# Substitutions in a minibinder against a Desulfovibrio helix-turn-helix protein

The target is a helix-turn-helix domain-containing protein from Desulfovibrio, or possibly one domain of it: MEIAFPEAYARILEATGCDGQADLAQELGIPQALISDSRRRGEIRAEILLALLEQFAFAPHWICTGEGQRHFNALDQLQKINGYLKEKLENARSRFVSTQAHEGGSNE

The starting design is a 75-residue minibinder: SEEELREDVAEMLGDQMDEAEEQVEIFIALYEAHLAEAAEAEEGEASLDPEEAQDVRDKIAINRFILDVIRRMKQ

Backbone model:
């Protein structure tokens, strides 16, 4: 299905409250070149969709088509779960590095 | 333990499993597309350094773990 990119871009500006490309880039915390590249190609890059989803909970389908639910409501809970699991992953990595260093030290 | 993590995730999901499943699937797809876009970057275009790429891979792994929990609970 073709995406009507000018309509999607206008929808993004309206929904974020931005006045243009530079404003949008600053609001999303992404390079302006990423937005200009997407506009030139007529395609919304995944990095832009991720920024909109993570910061505004805008559904990618809604961004691309204007149809369906504008927001996904489970985002806050998923972000909490993601943070919990990231902490566990980082702790496991720290424990592995400590174990590896201990074994390596024994072999000096 | 892994089973303790699964139980914790299931408890944290509560009654939001259907909405969460859809959102997790979308996050995984977008993170994978982001990695693909970065890998296809031409010289001078934005790319991911190794640490940034690893962070994205970690997010994929985390979301796949969540998705597995959801799917097991729906059986």

The binder's first and third helices lie against a target helix bearing Ile81, Tyr84 and Leu85. Its second helix covers the target's Leu50, Leu53, Phe72 and Leu78.

All structures are models, and every gain, loss or retention of binding is assessed by computation, not measured. Each mutant is compared with the reference, the best design so far.

## Q16L

Q: What happens when leucine replaces Gln16, in the loop after the binder's first helix?

A: The substitution is predicted to be severely damaging. Gln16 rests against the target's Ala74, whereas the mutant cannot be placed on the target with any confidence. The loop may need a polar residue here, but the contacts cannot settle this.

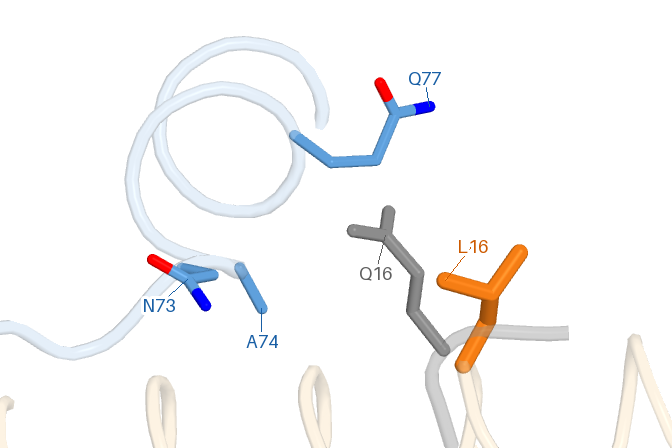
Q16L overlaid on the reference's pose near Asn73, Ala74 and Gln77, with the old side chain gray, the new one orange and target residues blue. These views use one predicted model apiece and draw its polar contacts as dashes; the discussion ignores those that don't recur across predictions.

## I66W

Q: How does tryptophan fare in place of Ile66, in the binder's third helix?

A: It is predicted to be highly damaging. Like isoleucine, it packs against the target's Ile81 and Leu85. It also hydrogen-bonds to the target's Asn82, but the binder's Asn63 loses its own bond to that residue. The large ring probably crowds a space suited to isoleucine.

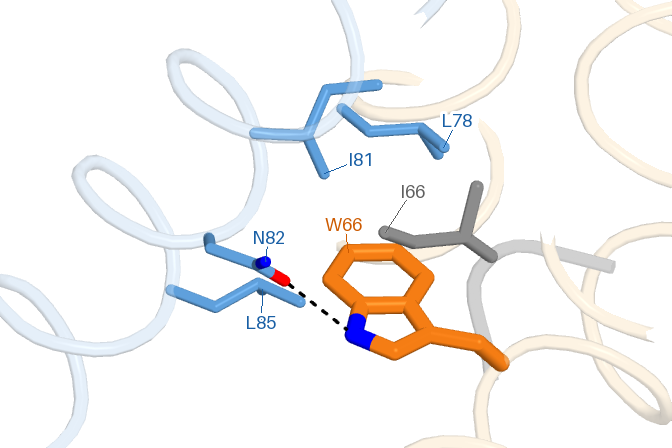
I66W beside the target's Leu78, Ile81, Asn82 and Leu85.

## L30S

Q: What does serine do in place of Leu30, in the binder's second helix?

A: The prediction is that it is damaging. Leucine covers the target's Leu49 and Leu50, while serine reaches only Leu50, and the binder's Phe27 loses contact with the target's Leu50 and Glu54. A new salt bridge from binder Lys59 to target Glu54 apparently cannot repay the lost hydrophobic packing.

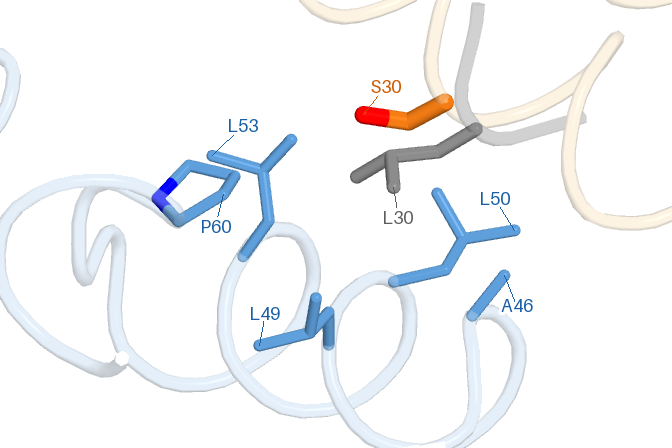
L30S with the target's Ala46, Leu49, Leu50, Leu53 and Pro60.

## L13T

Q: What follows from putting threonine at Leu13, in the binder's first helix?

A: Severe damage to binding is predicted. Leu13 packs against the target's Ile81, but the shorter, more polar threonine makes no lasting contact. The binder's Val9 also leaves Ile81, and its Leu5 leaves the target's Tyr84 and Lys88, suggesting that Leu13 helps seat the whole helix.

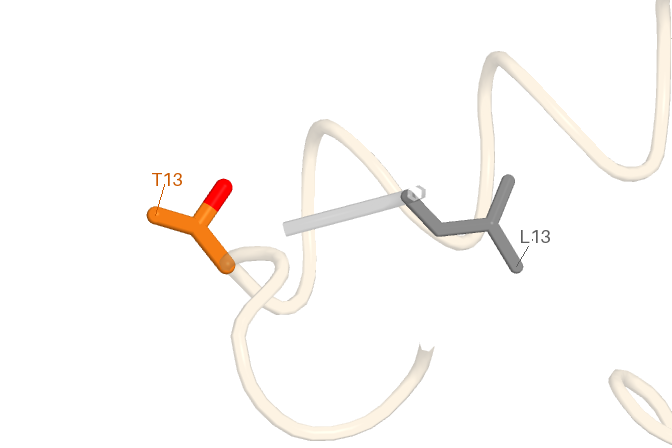
L13T, with the reference overlaid on the mutant's pose.

## A46L

Q: How does leucine compare with Ala46, in the loop between the binder's second and third helices?

A: Leucine is predicted to be advantageous. Alanine has no stable contact with the target, whereas the longer side chain reaches the target's Ala33, Leu34 and Asp37. Burying this extra patch is the likely benefit. The A46L mutant becomes the reference.

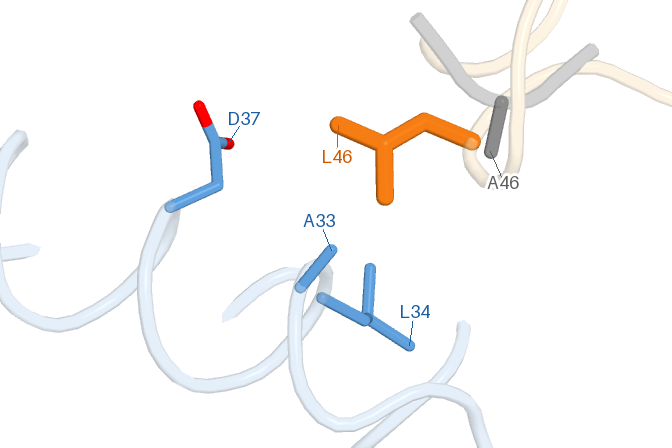
A46L next to the target's Ala33, Leu34 and Asp37.

## D55E

Q: What is the effect of glutamate at Asp55, in the binder's third helix?

A: It is predicted to be tolerated, with no real change, so the reference stands. The charge is the same, and neither side chain holds a contact with the target.

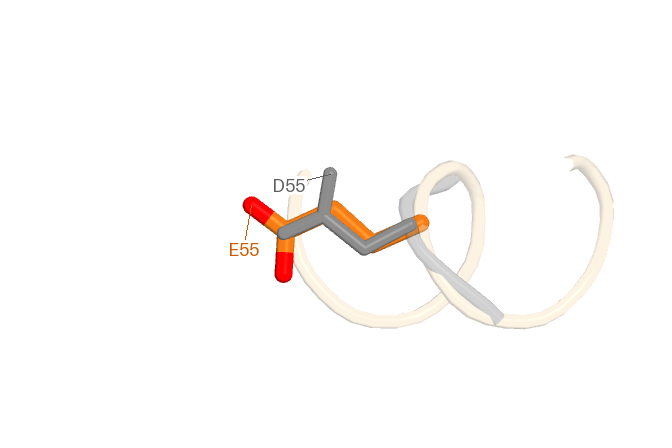
D55E, with no target residue near enough to draw.

## E19L

Q: What happens when Glu19, early in the binder's second helix, becomes leucine?

A: The substitution is predicted to be tolerated, without gain, and is not kept. Glutamate packs against and hydrogen-bonds to the target's Asn73. Leucine gives up the bond but touches both Asn73 and Ala74, so the bond seems dispensable.

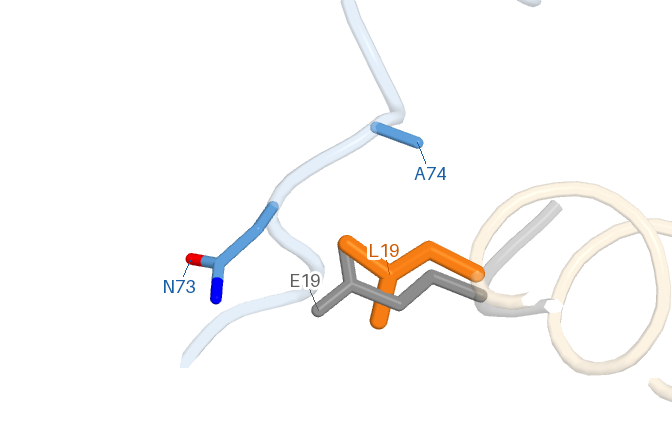
E19L beside the target's Asn73 and Ala74.

## L13N

Q: How does asparagine fare at the binder's Leu13?

A: It is predicted to be highly damaging. Like threonine, it loses the contact with the target's Ile81. The first helix appears to slip: binder Glu4 takes over from Asp8 in bonding to target Tyr84, and binder Leu5 moves from the target's Tyr84 and Lys88 to Ile81. Both mutants point to a need for a sizeable hydrophobic side chain here.

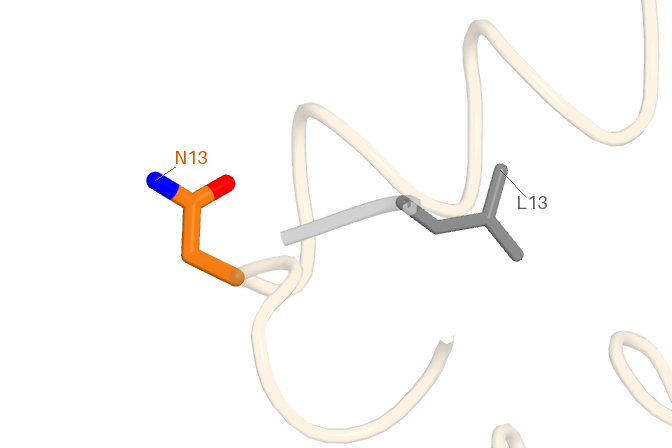
L13N, with the reference overlaid on the mutant's pose.

## Q54M

Q: What does methionine do in place of Gln54, in the binder's third helix?

A: The model predicts a tolerated, neutral change, and glutamine stays. Gln54 only grazes the target's Arg93, and methionine finds no lasting partner, so there seems little to lose or gain.

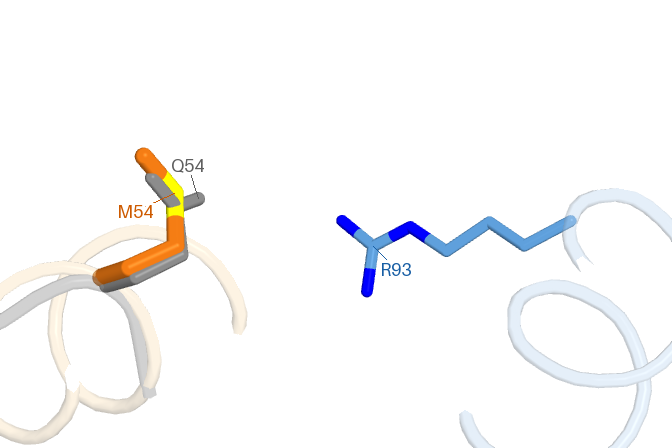
Q54M near the target's Arg93.

## E19Q

Q: What follows from changing the binder's Glu19 to glutamine?

A: This is predicted to be tolerated, leaving the reference in place. Glutamine preserves both the packing and the hydrogen bond with the target's Asn73, which suggests the negative charge matters little.

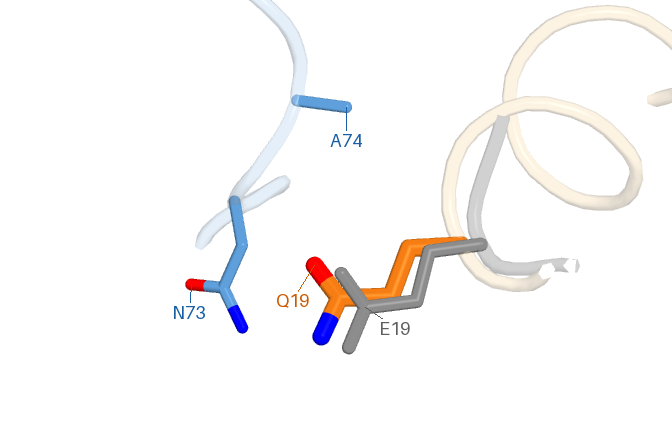
E19Q beside the target's Asn73 and Ala74.

## E19T

Q: And threonine at the binder's Glu19?

A: Threonine is also predicted to be tolerated, with no improvement, and Glu19 remains. The short side chain loses the hydrogen bond to the target's Asn73 and merely brushes Asn73 and Ala74. In this reference, the position appears to contribute little.

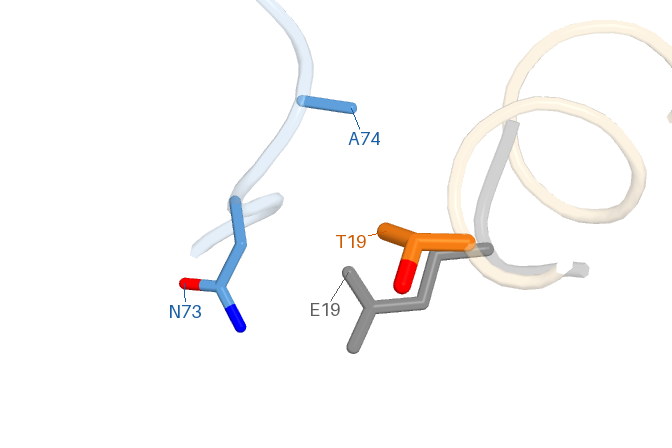
E19T beside the target's Asn73 and Ala74.

## E21L

Q: How does leucine compare with Glu21, in the binder's second helix?

A: The substitution is predicted to be advantageous. Neither residue makes a stable contact with the target, so the interface does not explain the gain. Leucine may stabilize the binder's own fold, though that is conjecture. E21L/A46L becomes the reference.

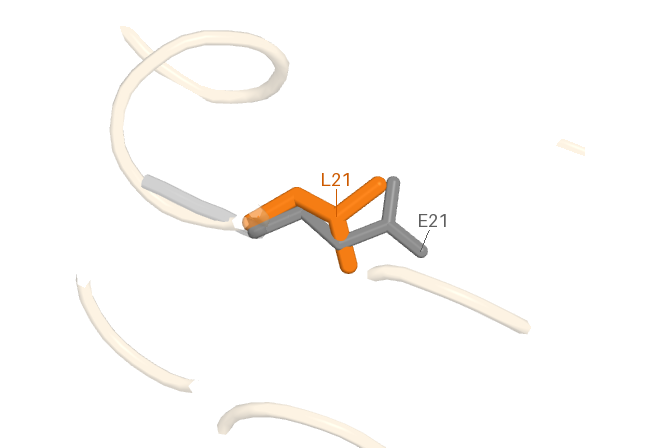
E21L, with no target residue near enough to draw.

## Q16L in the E21L/A46L background

Q: What does leucine at the binder's Gln16 do in this reference?

A: Once more it is predicted to be severely damaging. Here Gln16 touches the target's Ala74 and hydrogen-bonds to the Asn73 backbone, and leucine keeps only the Ala74 contact. Binder Leu30 gains target Ala46, but the first helix loosens, losing the binder-to-target pairings of Leu5 with Tyr84, Val9 with Ile81 and Met12 with Gln77. Glutamine may help the loop hold that helix in position.

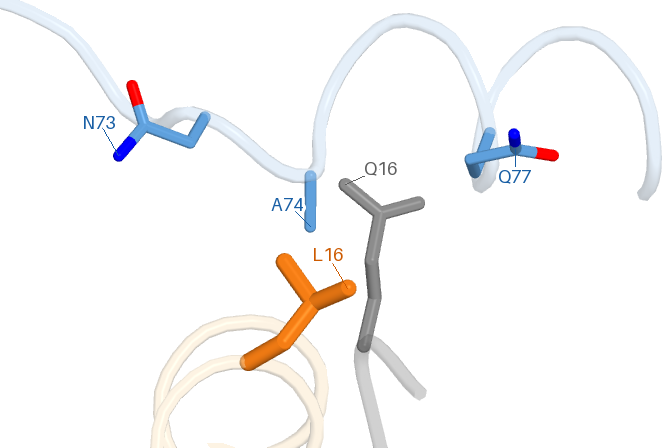
Q16L near the target's Asn73, Ala74 and Gln77.

## F65E

Q: What is the effect of glutamate at Phe65, in the binder's third helix?

A: Glutamate is predicted to be damaging. The phenyl ring packs against the target's Leu85, which the charged replacement hardly reaches, and binder Asp58 loses contact with target Leu89. Binder Gln23 gains a hydrogen bond to the target's Leu75 backbone, but uncovering a hydrophobic surface probably costs more.

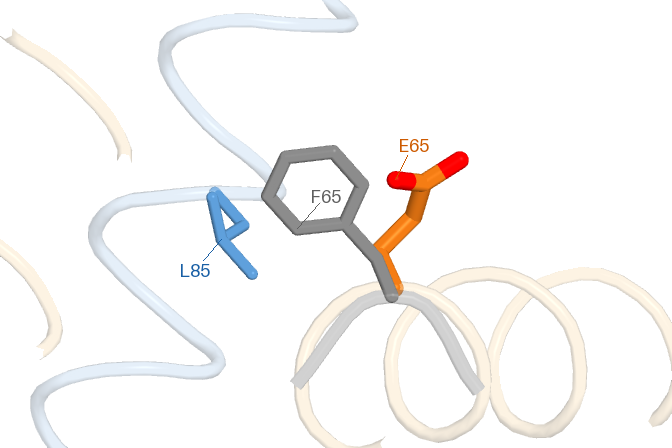
F65E beside the target's Leu85.

## Q23L

Q: What happens when leucine replaces Gln23, in the binder's second helix?

A: An advantageous effect is predicted. Glutamine lies against the target's Phe72 and Ala74 and bonds to the Ala74 backbone. Leucine instead nestles among the target's Leu53, Phe72, Leu75 and Leu78, a hydrophobic pocket that probably suits it better. Binder Glu19 now touches Phe72 and bonds to the target's backbone at Asn73 and Ala74.

Binder Ala20 loses target Leu78, and binder Phe27 loses Phe72. Binder Gln16 also gives up its bond to Asn73, so that bond alone is unlikely to explain the sensitivity of position 16. E21L/Q23L/A46L becomes the reference.

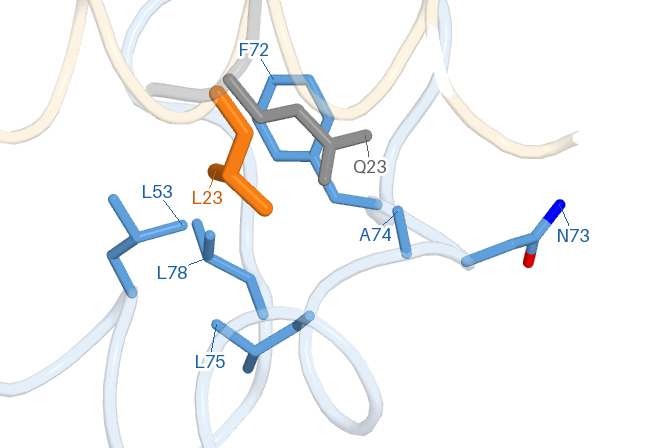
Q23L among the target's Leu53, Phe72, Asn73, Ala74, Leu75 and Leu78.

## I26E

Q: How does glutamate fare at Ile26, in the binder's second helix?

A: It is predicted to be tolerated, with no net change, and is not adopted. Both side chains pack against the target's Pro60 and Phe72, and binder Leu23 picks up target Ala74. Glutamate's carbon chain may supply the packing while its charge stays in water.

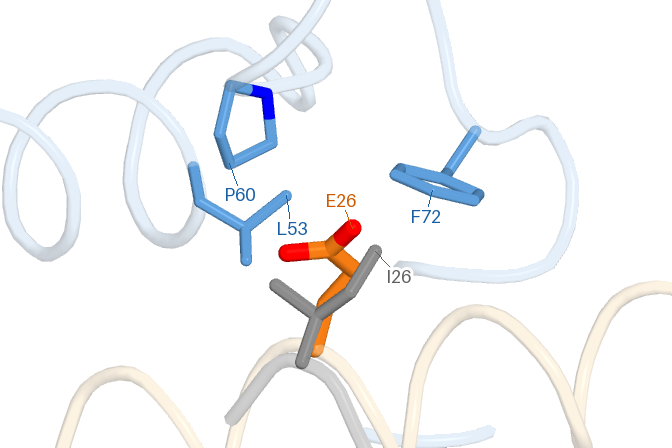
I26E with the target's Leu53, Pro60 and Phe72.

## A20M

Q: What does methionine do in place of Ala20, in the binder's second helix?

A: Methionine is predicted to be tolerated but no better, so alanine stays. Ala20 just skims the target's Ala74, while methionine packs against Ala74, Gln77 and Leu78, and binder Leu23 also gains Ala74. The contacts do not reveal why this added packing brings no benefit.

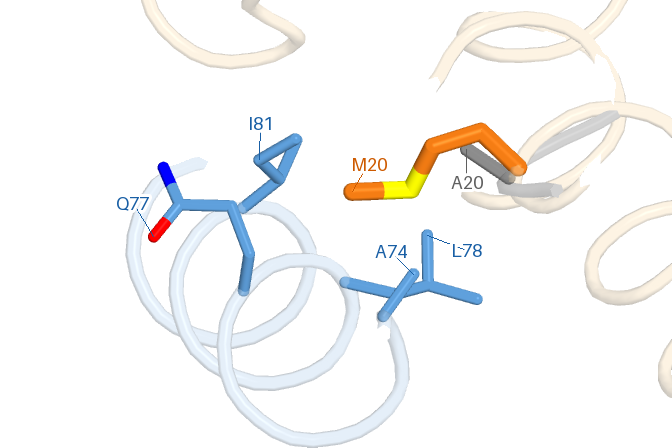
A20M with the target's Ala74, Gln77, Leu78 and Ile81.

## The resulting design

The best design is E21L/Q23L/A46L, which has a confidently modelled interface and is predicted to be a large improvement on the start.

Its sequence is: SEEELREDVAEMLGDQMDEALELVEIFIALYEAHLAEAAEAEEGELSLDPEEAQDVRDKIAINRFILDVIRRMKQ

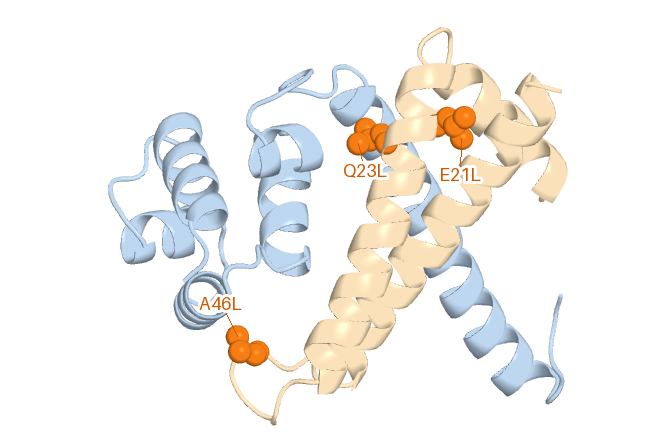
The final complex, with the target pale blue, the binder pale orange and the side chains that differ from the start as orange spheres.

## What this target wants from a binder

The predictions favor hydrophobic side chains sized to fit the target's nonpolar patches. Against the target's Ile81 and Leu85, these are the binder's Leu13, Phe65 and Ile66. Binder Leu30 covers target Leu49 and Leu50, binder Leu23 fills the pocket by target Phe72, and binder Leu46 extends the interface to target Ala33, Leu34 and Asp37. Glutamine is favored over leucine at binder position 16, and leucine over glutamate at 21, though the contacts fully explain neither preference.

Binder Phe27 and the polar pairings of binder Asp8, Glu37 and Asp58 with target Tyr84, Arg45 and Arg93 also support the modelled interface, but were not varied. Binder positions 19, 20, 26, 54 and 55 accept the substitutions tried without predicted gain.

The predictions argue against small polar residues at binder positions 13 and 30, glutamate at 65, tryptophan at 66 and leucine at 16.